The target is a DUF3828 domain-containing protein from Erwiniaceae.

Target sequence: MKKWLLMLVTAIVAFGATAAEHNNDPQSTSLAFYNWYLTALSKEESPIDEHDPLLNEYVTQRLLQKINLLIKSPDGMDDDYFLQDQDYSDGWVNNVSVSRFTYNGKRAAGDVTLGRDPSDRQHLLVTLVHERDGWKIDEVQPESSER

Starting nanobody, numbered sequentially along the chain: EVQLVESGGGLVQPGGSLRLSCAASGFRSFGVYNIHWVRRAPGKGEELVARIRPYAGFTYYADSVKGRFTISADISKNTAYLQMNSLRVEDTAVYYCARLANRSGSGSGGDRGFHWGQGTLVTVSS

Predicted complex (target, then binder):
Amino acid sequence: MKKWLLMLVTAIVAFGATAAEHNNDPQSTSLAFYNWYLTALSKEESPIDEHDPLLNEYVTQRLLQKINLLIKSPDGMDDDYFLQDQDYSDGWVNNVSVSRFTYNGKRAAGDVTLGRDPSDRQHLLVTLVHERDGWKIDEVQPESSER
Amino acid sequence: EVQLVESGGGLVQPGGSLRLSCAASGFRSFGVYNIHWVRRAPGKGEELVARIRPYAGFTYYADSVKGRFTISADISKNTAYLQMNSLRVEDTAVYYCARLANRSGSGSGGDRGFHWGQGTLVTVSS
């Protein structure tokens, strides 16, 4: 009896400590997502096509459903939605930077840059919404401004 | 550098078959993005024939080729295929494989072209 009570207390403490330490702001969410996503692509994985459950932690259900419909549509989806481009570059992996984000209520938007080399960078405008369990990506657009 | 090389064209009689290949190089994630087969008949514009998203296996076919043509891909070889059966004289064209060009190297996000191969000629004639 006493050994089983110890196991229950240990499990509760471990679970509570993990949940209490979660930092969830738009910049951290965007940075964590793109580092994970690019790493997956570099391993020849396809989180979108595999329906990776980690997508649900970073991305709104609305956006995931939209992406799924685009892929299945007669016109299809030519770009990777999160990259807004046909392919990733090796130079993007582990080279993600995020701007400060601007807030409007439960929405936030900011710049995400993939890569360092000016000839091989991708610029994205990322919009997030604040849901019950944290900030999640709800829209990604290419940034066409030249800098 | 991205390259697409078509092969497998030739002269064939109506009702015959050909298999076209599109060998791709310079892609990091060949299997994740669409590969298109497009044809240009003499004196005509371009027609999308078929499209595949290789990893997921989703395909699209023009109405003019449904039931006769099959698109496929071998991700381990970075190669897409177009199996053309029950060929007709009106299938005579130069066939190209194509992929939407990368945005990141262009400096513009609005109007993007496709990477094209050199094409392979298919002639269907008696």

All structures and effects on binding described here are predicted by computation, not measured.

## Mutant 1

Nanobody Asn102, in CDR3, only grazes target Asp85, Gln86 and Asp87. What does Asn102→Ser do?

Prediction: The mutation is predicted to be harmless but brings no gain, so Asn102 stays. Serine still brushes Asp85 and Gln86, suggesting that the amide contributes little.

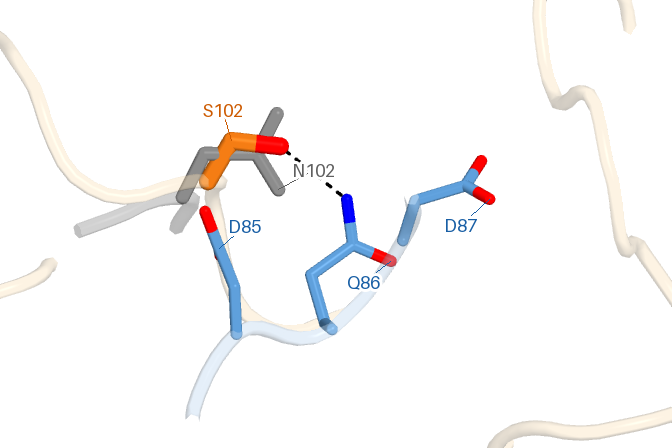
Asn102→Ser near target Asp85, Gln86 and Asp87, with the old side chain gray, the new one orange and target residues blue. The close-ups each come from a single predicted structure, whose polar contacts are dashed; the text follows the consensus of the predictions, so the two can differ.

## Mutant 2

Leu100 in CDR3 rests against target Asp78 and Gln86. How does Leu100→Val fare?

Prediction: Predicted affinity falls, and Leu100 is retained. The mutant cannot be placed reliably on the target, so its contacts are unknown. Valine may be too short to fill leucine's space.

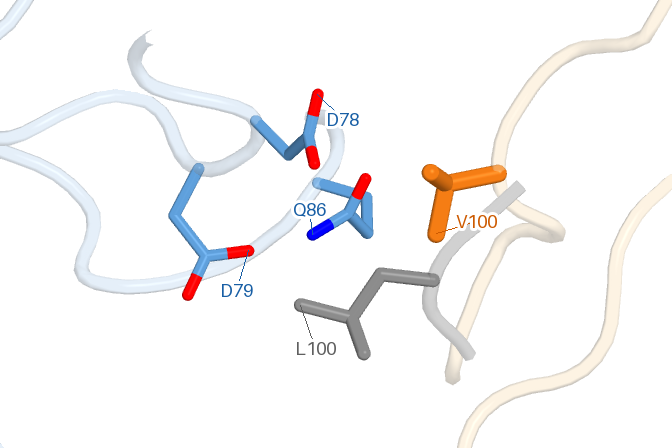
Leu100→Val beside target Asp78, Asp79 and Gln86.

## Mutant 3

Phe58 in CDR2 lies against target Ile71 and Lys72. What follows from Phe58→Glu?

Prediction: Predicted affinity holds about level, and Phe58 stays. Glutamate keeps the Ile71 contact but not the one with Lys72, while nanobody Arg51 gains a hydrogen bond to the backbone of target Ser73. The aromatic ring appears dispensable.

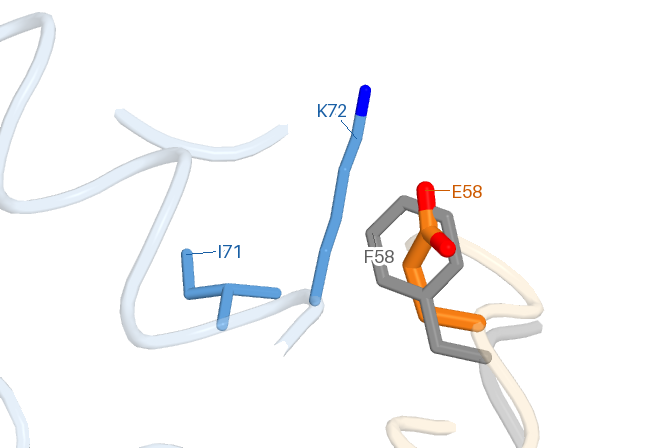
Phe58→Glu with target Ile71 and Lys72.

## Mutant 4

Arg28 in CDR1 contacts target Asp87 and Tyr88, forms a salt bridge with Asp90, and hydrogen-bonds to Asp87 through its own backbone. What is the effect of Arg28→Pro?

Prediction: The mutation is computed to be unfavorable and is dropped. No dependable model of the complex emerges. Proline has neither a positive charge nor a backbone NH, so it probably cannot replace arginine's polar contacts.

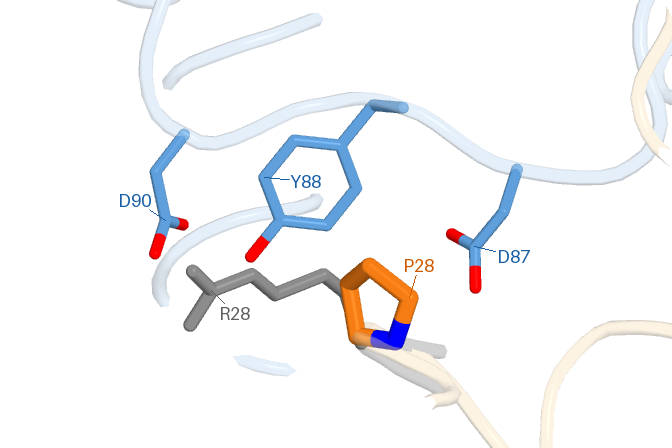
Arg28→Pro near target Asp87, Tyr88 and Asp90.

## Mutant 5

Ala56 in CDR2 touches Asp49, in a target helix. How does Ala56→Ile compare?

Prediction: Predicted affinity rises, and Ile56 joins the best design so far. Isoleucine meets the same Asp49 and adds no new partner. Its larger side chain may simply cover that surface more fully.

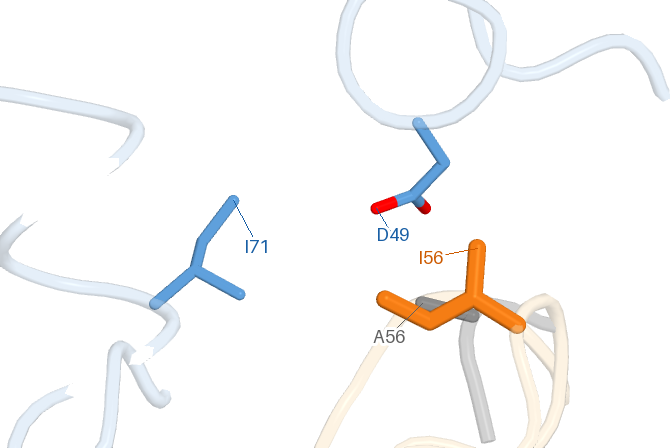
Ala56→Ile beside target Asp49 and Ile71.

## Mutant 6

Tyr33 in CDR1 lies across target Asp79, Asp80, Gln86 and Asp87, hydrogen-bonding to the Gln86 backbone. Arg53 in CDR2 forms a salt bridge with target Asp49, touches Ile71 and hydrogen-bonds to the Met77 backbone. What happens with Tyr33→Lys and Arg53→Asn together?

Prediction: The pair is predicted to be very harmful and is set aside. The binding geometry becomes uncertain. Losing the ring, the salt bridge or both could be responsible, and this mutant cannot separate them.

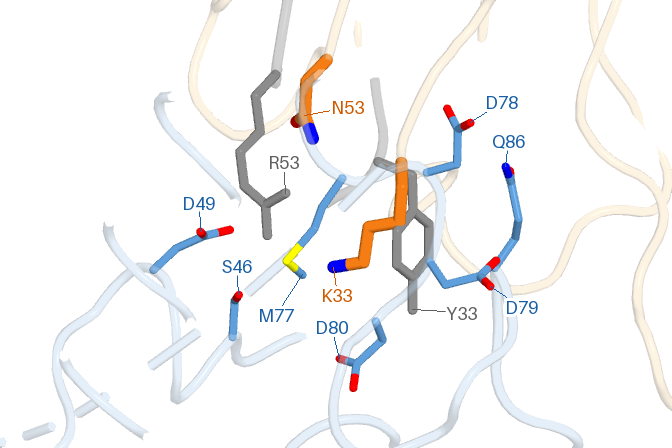
Tyr33→Lys and Arg53→Asn among target residues including Asp49, Met77, Asp79 and Gln86.

## Mutant 7

In the best design so far, nanobody Phe58 leans on target Lys72. What does Phe58→Leu do?

Prediction: The mutation is computed to be favorable, and Leu58 is carried forward. Leucine settles against target Ile71. Elsewhere, nanobody Val32 gains contact with target Ser46, and nanobody Arg51 loses its packing against target Asp75. An aliphatic side chain may fit the nonpolar Ile71 better than either a ring or a carboxylate.

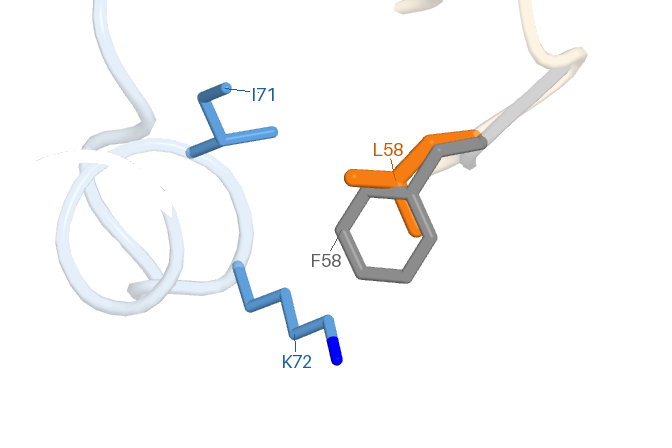
Phe58→Leu with target Ile71 and Lys72.

## Mutant 8

Asn34 in CDR1 hydrogen-bonds to target Asp78 and the Met77 backbone. How does Asn34→Trp fare?

Prediction: Predicted affinity falls sharply, so Asn34 stays. Tryptophan keeps the bond to Met77 but loses the one to Asp78. In this setting, the bulky ring seems to cost a polar contact without supplying anything in return.

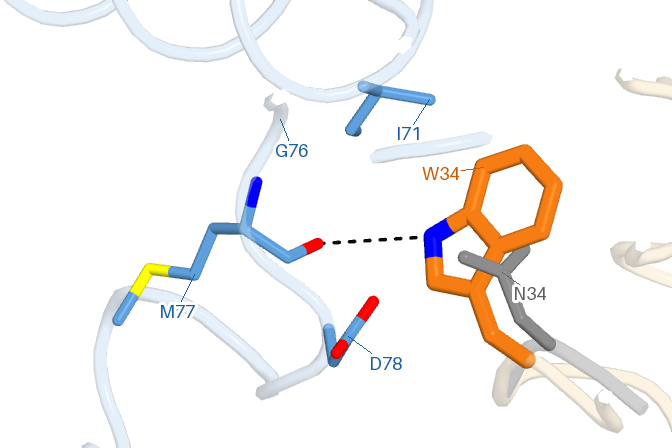
Asn34→Trp near target Ile71, Gly76, Met77 and Asp78.

## Mutant 9

Val32 in CDR1 touches target Ser46. What comes of Val32→Lys?

Prediction: The mutation is computed to be roughly neutral and is not kept. Lysine reaches target Leu41, Glu45 and Ser46 and hydrogen-bonds to the Glu45 backbone, while nanobody Arg28 loses contact with target Ser89. The cost of immobilizing a flexible, charged side chain may offset the added contacts.

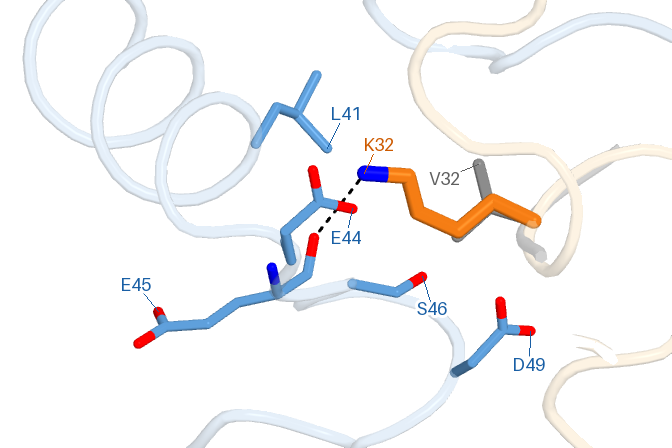
Val32→Lys among target Leu41, Glu44, Glu45, Ser46 and Asp49.

## Mutant 10

Phe27 in CDR1 makes only glancing contact with target Asp87. What is the effect of Phe27→Ser?

Prediction: It is predicted to be harmful, and Phe27 remains. Serine grazes Asp87 too, but nanobody Arg28 and Val32 lose their respective contacts with target Ser89 and Ser46. Phenylalanine may support the shape of CDR1 and so position its neighbors.

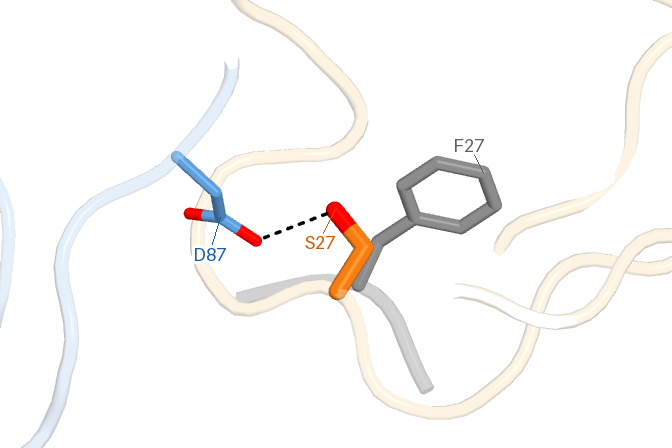
Phe27→Ser near target Asp87.

## Mutant 11

Nanobody Val32 touches target Ser46. Nanobody Tyr33 lies against target Asp80, Gln86 and Asp87 and hydrogen-bonds to the Gln86 backbone. What do Val32→Phe and Tyr33→Lys do together?

Prediction: Predicted affinity rises, and both mutations enter the best design so far. The nanobody shifts, with Phe32 spreading over target Glu45, Ser46, Asp49 and Glu50, while Lys33 only brushes Gln86 and Asp87. Nanobody Arg28 gains a hydrogen bond to target Tyr88 but loses its backbone bond to Asp87 and its contact with Ser89. Nanobody His36 loses its hydrogen bond to target Asp78.

The ring's broad contact may outweigh these losses, and lysine may suit the acidic surroundings, but neither mutation can be credited alone.

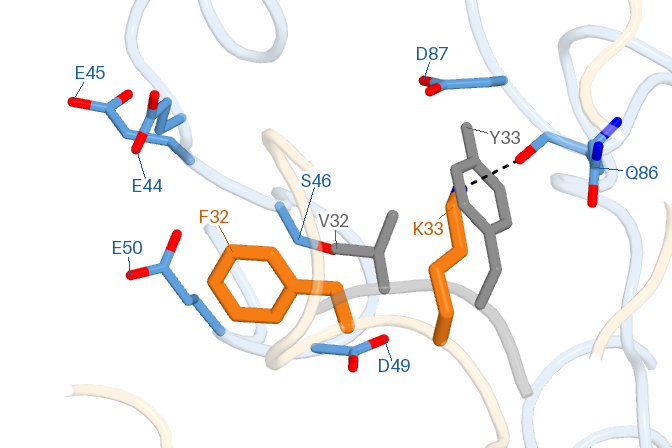
Val32→Phe and Tyr33→Lys with target residues including Glu45, Ser46, Asp49, Glu50, Gln86 and Asp87.

## Mutant 12

Nanobody Arg53 pairs with target Asp49, touches Ile71 and hydrogen-bonds to the Met77 backbone. Ala101 in CDR3 scarcely reaches target Gln86. How does Arg53→Asn with Ala101→Arg fare?

Prediction: The combination is computed to be strongly unfavorable and is discarded. Its placement on the target is unreliable. Both mutants containing Asn53 do very poorly, which hints that Arg53 matters, although each carries a second mutation.

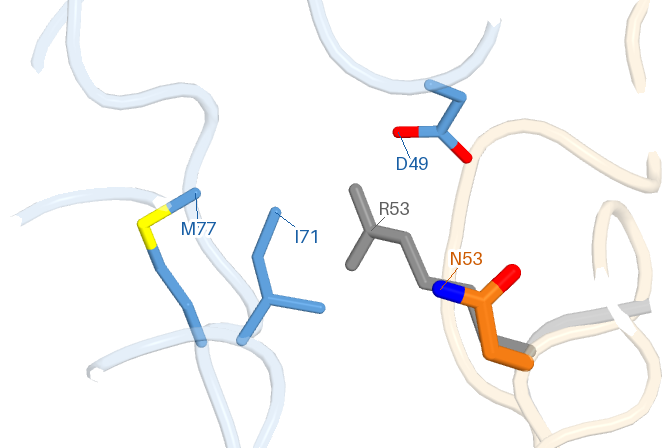
Arg53→Asn near target Asp49, Ile71 and Met77, with the mutant overlaid on the earlier design's pose.

## Mutant 13

Gly107 in CDR3 has no consistent contact with the target. What does Gly107→Thr do?

Prediction: Predicted affinity is essentially unchanged, and Gly107 stays. Threonine finds no lasting partner either, so this part of the loop probably lies outside the interface.

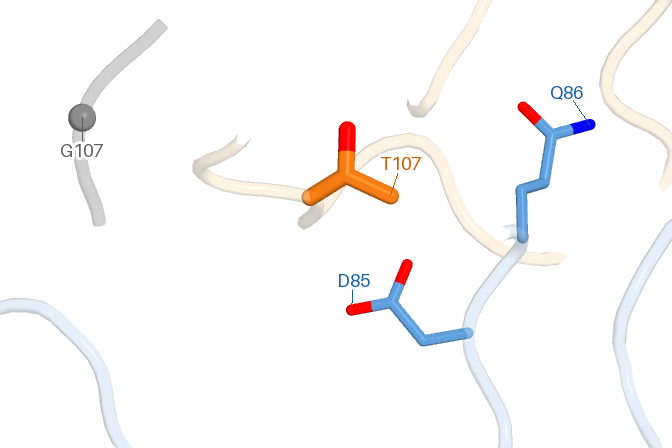
Gly107→Thr with target Asp85 and Gln86, the earlier nanobody overlaid on the new pose.

## Mutant 14

Arg51 in CDR2 hydrogen-bonds to the backbone of target Ser73, Pro74 and Asp75. What follows from Arg51→Leu?

Prediction: Predicted affinity falls steeply, and Arg51 is retained. The modelled complex is too uncertain to show new contacts. Leucine's side chain cannot donate hydrogen bonds, so the hold on this target loop is probably lost.

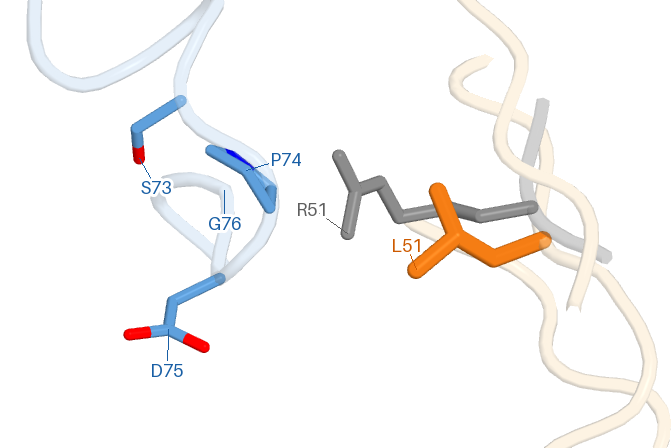
Arg51→Leu beside target Ser73, Pro74, Asp75 and Gly76.

## Mutant 15

Nanobody Asn102 now lightly brushes target Gln86. How does Asn102→Leu compare?

Prediction: The mutation is predicted to be harmful and is not adopted. Leucine and nanobody Asn34 both press against target Asp78. Nanobody Arg51 gains packing against target Asp75, while nanobody Arg53 loses contact with target Ile71. Since serine is tolerated here in the starting design, the cost may come from placing a larger, nonpolar group against a carboxylate.

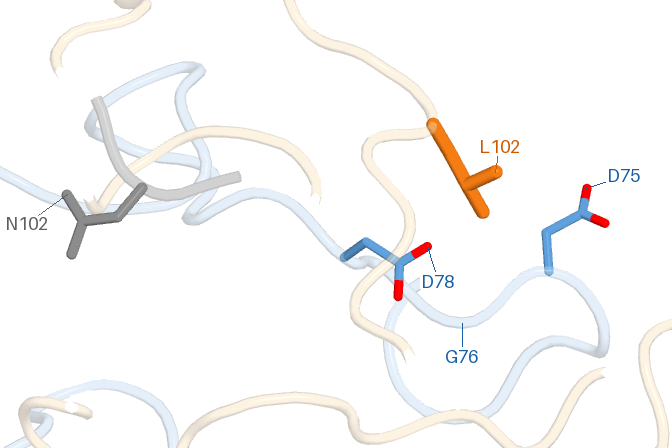
Asn102→Leu near target Asp75, Gly76 and Asp78, the earlier nanobody overlaid on the new pose.

## Mutant 16

In the best design so far, nanobody Asn34 still hydrogen-bonds to target Asp78 and the Met77 backbone. What does Asn34→Trp do here?

Prediction: It is predicted to be helpful, and Trp34 is carried forward. The nanobody repositions, and tryptophan gives up the Asp78 bond, keeps the Met77 bond and lies against target Ile71. Arg103 in CDR3 gains contacts with target Asp87 and Tyr88, including a hydrogen bond from its own backbone to Asp87.

This mutant differs from mutant 8 only by Phe32 and Lys33. That pair probably permits an orientation in which the indole reaches Ile71.

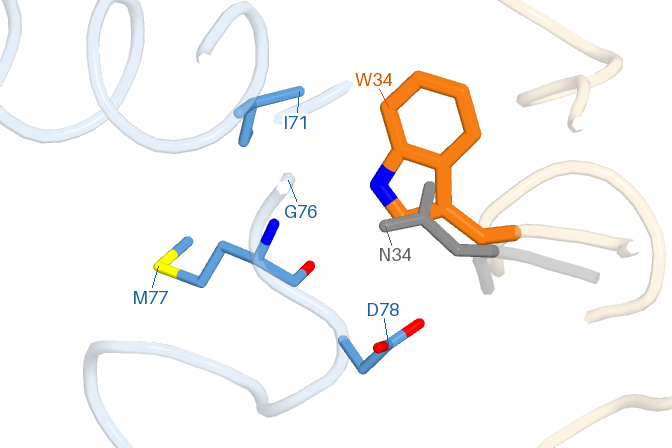
Asn34→Trp with target Ile71, Gly76, Met77 and Asp78.

## Mutant 17

Nanobody Trp34 touches target Ile71 and hydrogen-bonds to the Met77 backbone. What is the effect of Trp34→Leu?

Prediction: The mutation is computed to be highly unfavorable, so Trp34 stays. The complex shifts, and leucine sits against target Gly76, Met77 and Asp78 without a hydrogen bond. Nanobody Tyr55 gains a hydrogen bond to target Glu50. However, nanobody Arg28 loses a salt bridge to target Asp87 and a hydrogen bond to Tyr88, and nanobody Phe32 leaves target Asp49. Unlike asparagine and tryptophan, leucine has no side-chain donor for Met77, which may explain the loss.

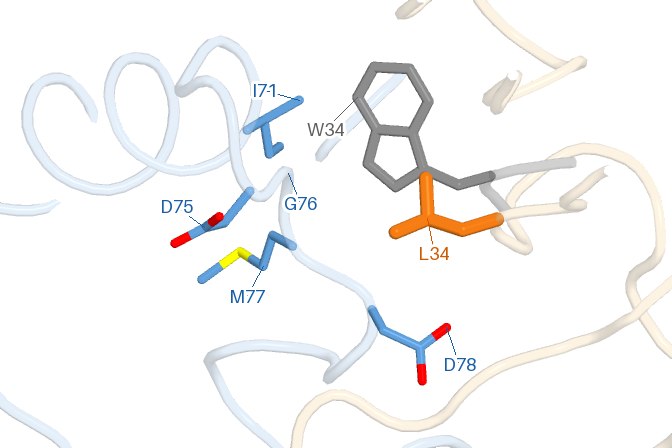
Trp34→Leu among target Ile71, Asp75, Gly76, Met77 and Asp78.

## Mutant 18

Nanobody Leu100 rests against target Asp78 and Gln86. What comes of Leu100→Asn?

Prediction: Predicted affinity falls by a large margin, and Leu100 is kept. Asparagine touches Gln86 but not Asp78. Nanobody Arg103 loses contact with target Tyr88, and the backbone of nanobody Asp111 loses its hydrogen bond to target Gln86. Taken with the valine mutant, this suggests that both leucine's shape and its nonpolar character help seat CDR3.

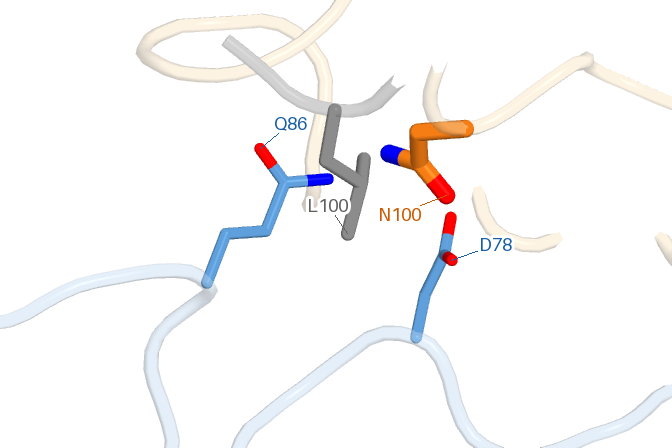
Leu100→Asn beside target Asp78 and Gln86, the earlier nanobody overlaid on the new pose.

## What the target favors

The best design overall is mutant 16, which carries Val32→Phe, Tyr33→Lys, Asn34→Trp, Ala56→Ile and Phe58→Leu. It is predicted to bind far better than the starting nanobody, and its interface is modelled with confidence.

Final sequence: EVQLVESGGGLVQPGGSLRLSCAASGFRSFGFKWIHWVRRAPGKGEELVARIRPYIGLTYYADSVKGRFTISADISKNTAYLQMNSLRVEDTAVYYCARLANRSGSGSGGDRGFHWGQGTLVTVSS

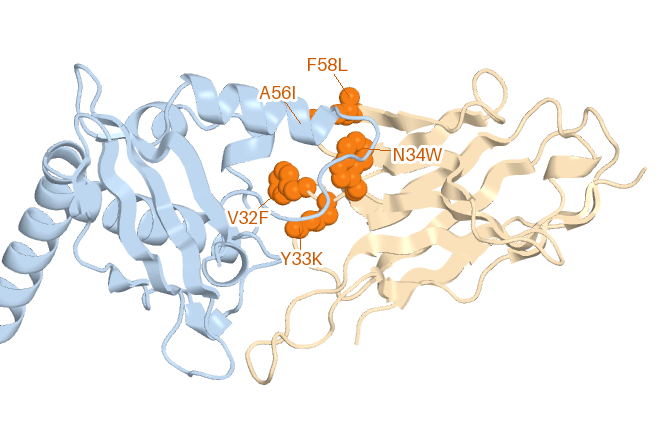
The final complex, with the target pale blue, the nanobody pale orange and side chains that differ from the start as orange spheres.

The predictions favor positive charges and hydrogen-bond donors against this acidic surface. In the final model, nanobody Arg28 pairs with target Asp87 and Asp90, nanobody Arg53 pairs with target Asp49, and nanobody Arg51 holds the target backbone at Ser73 and Pro74. Nanobody Arg103 and Arg112 form salt bridges with target Asp85, though no mutant tests them.

They also favor well-fitted nonpolar side chains on the nanobody: isoleucine at 56 against target Asp49, leucine at 58 against Ile71, and leucine at 100 against Asp78 and Gln86. Nanobody Phe32 and Lys33 are favored as a pair. Position 34 appears to need a donor for the target's Met77 backbone, with tryptophan preferred when that pair is present and asparagine when it is absent.

The predictions argue against proline at nanobody position 28, leucine at 34, 51 or 102, and a shorter or polar side chain at 100. They also favor keeping nanobody Phe27, despite its faint contact with the target, and, less certainly, Arg53.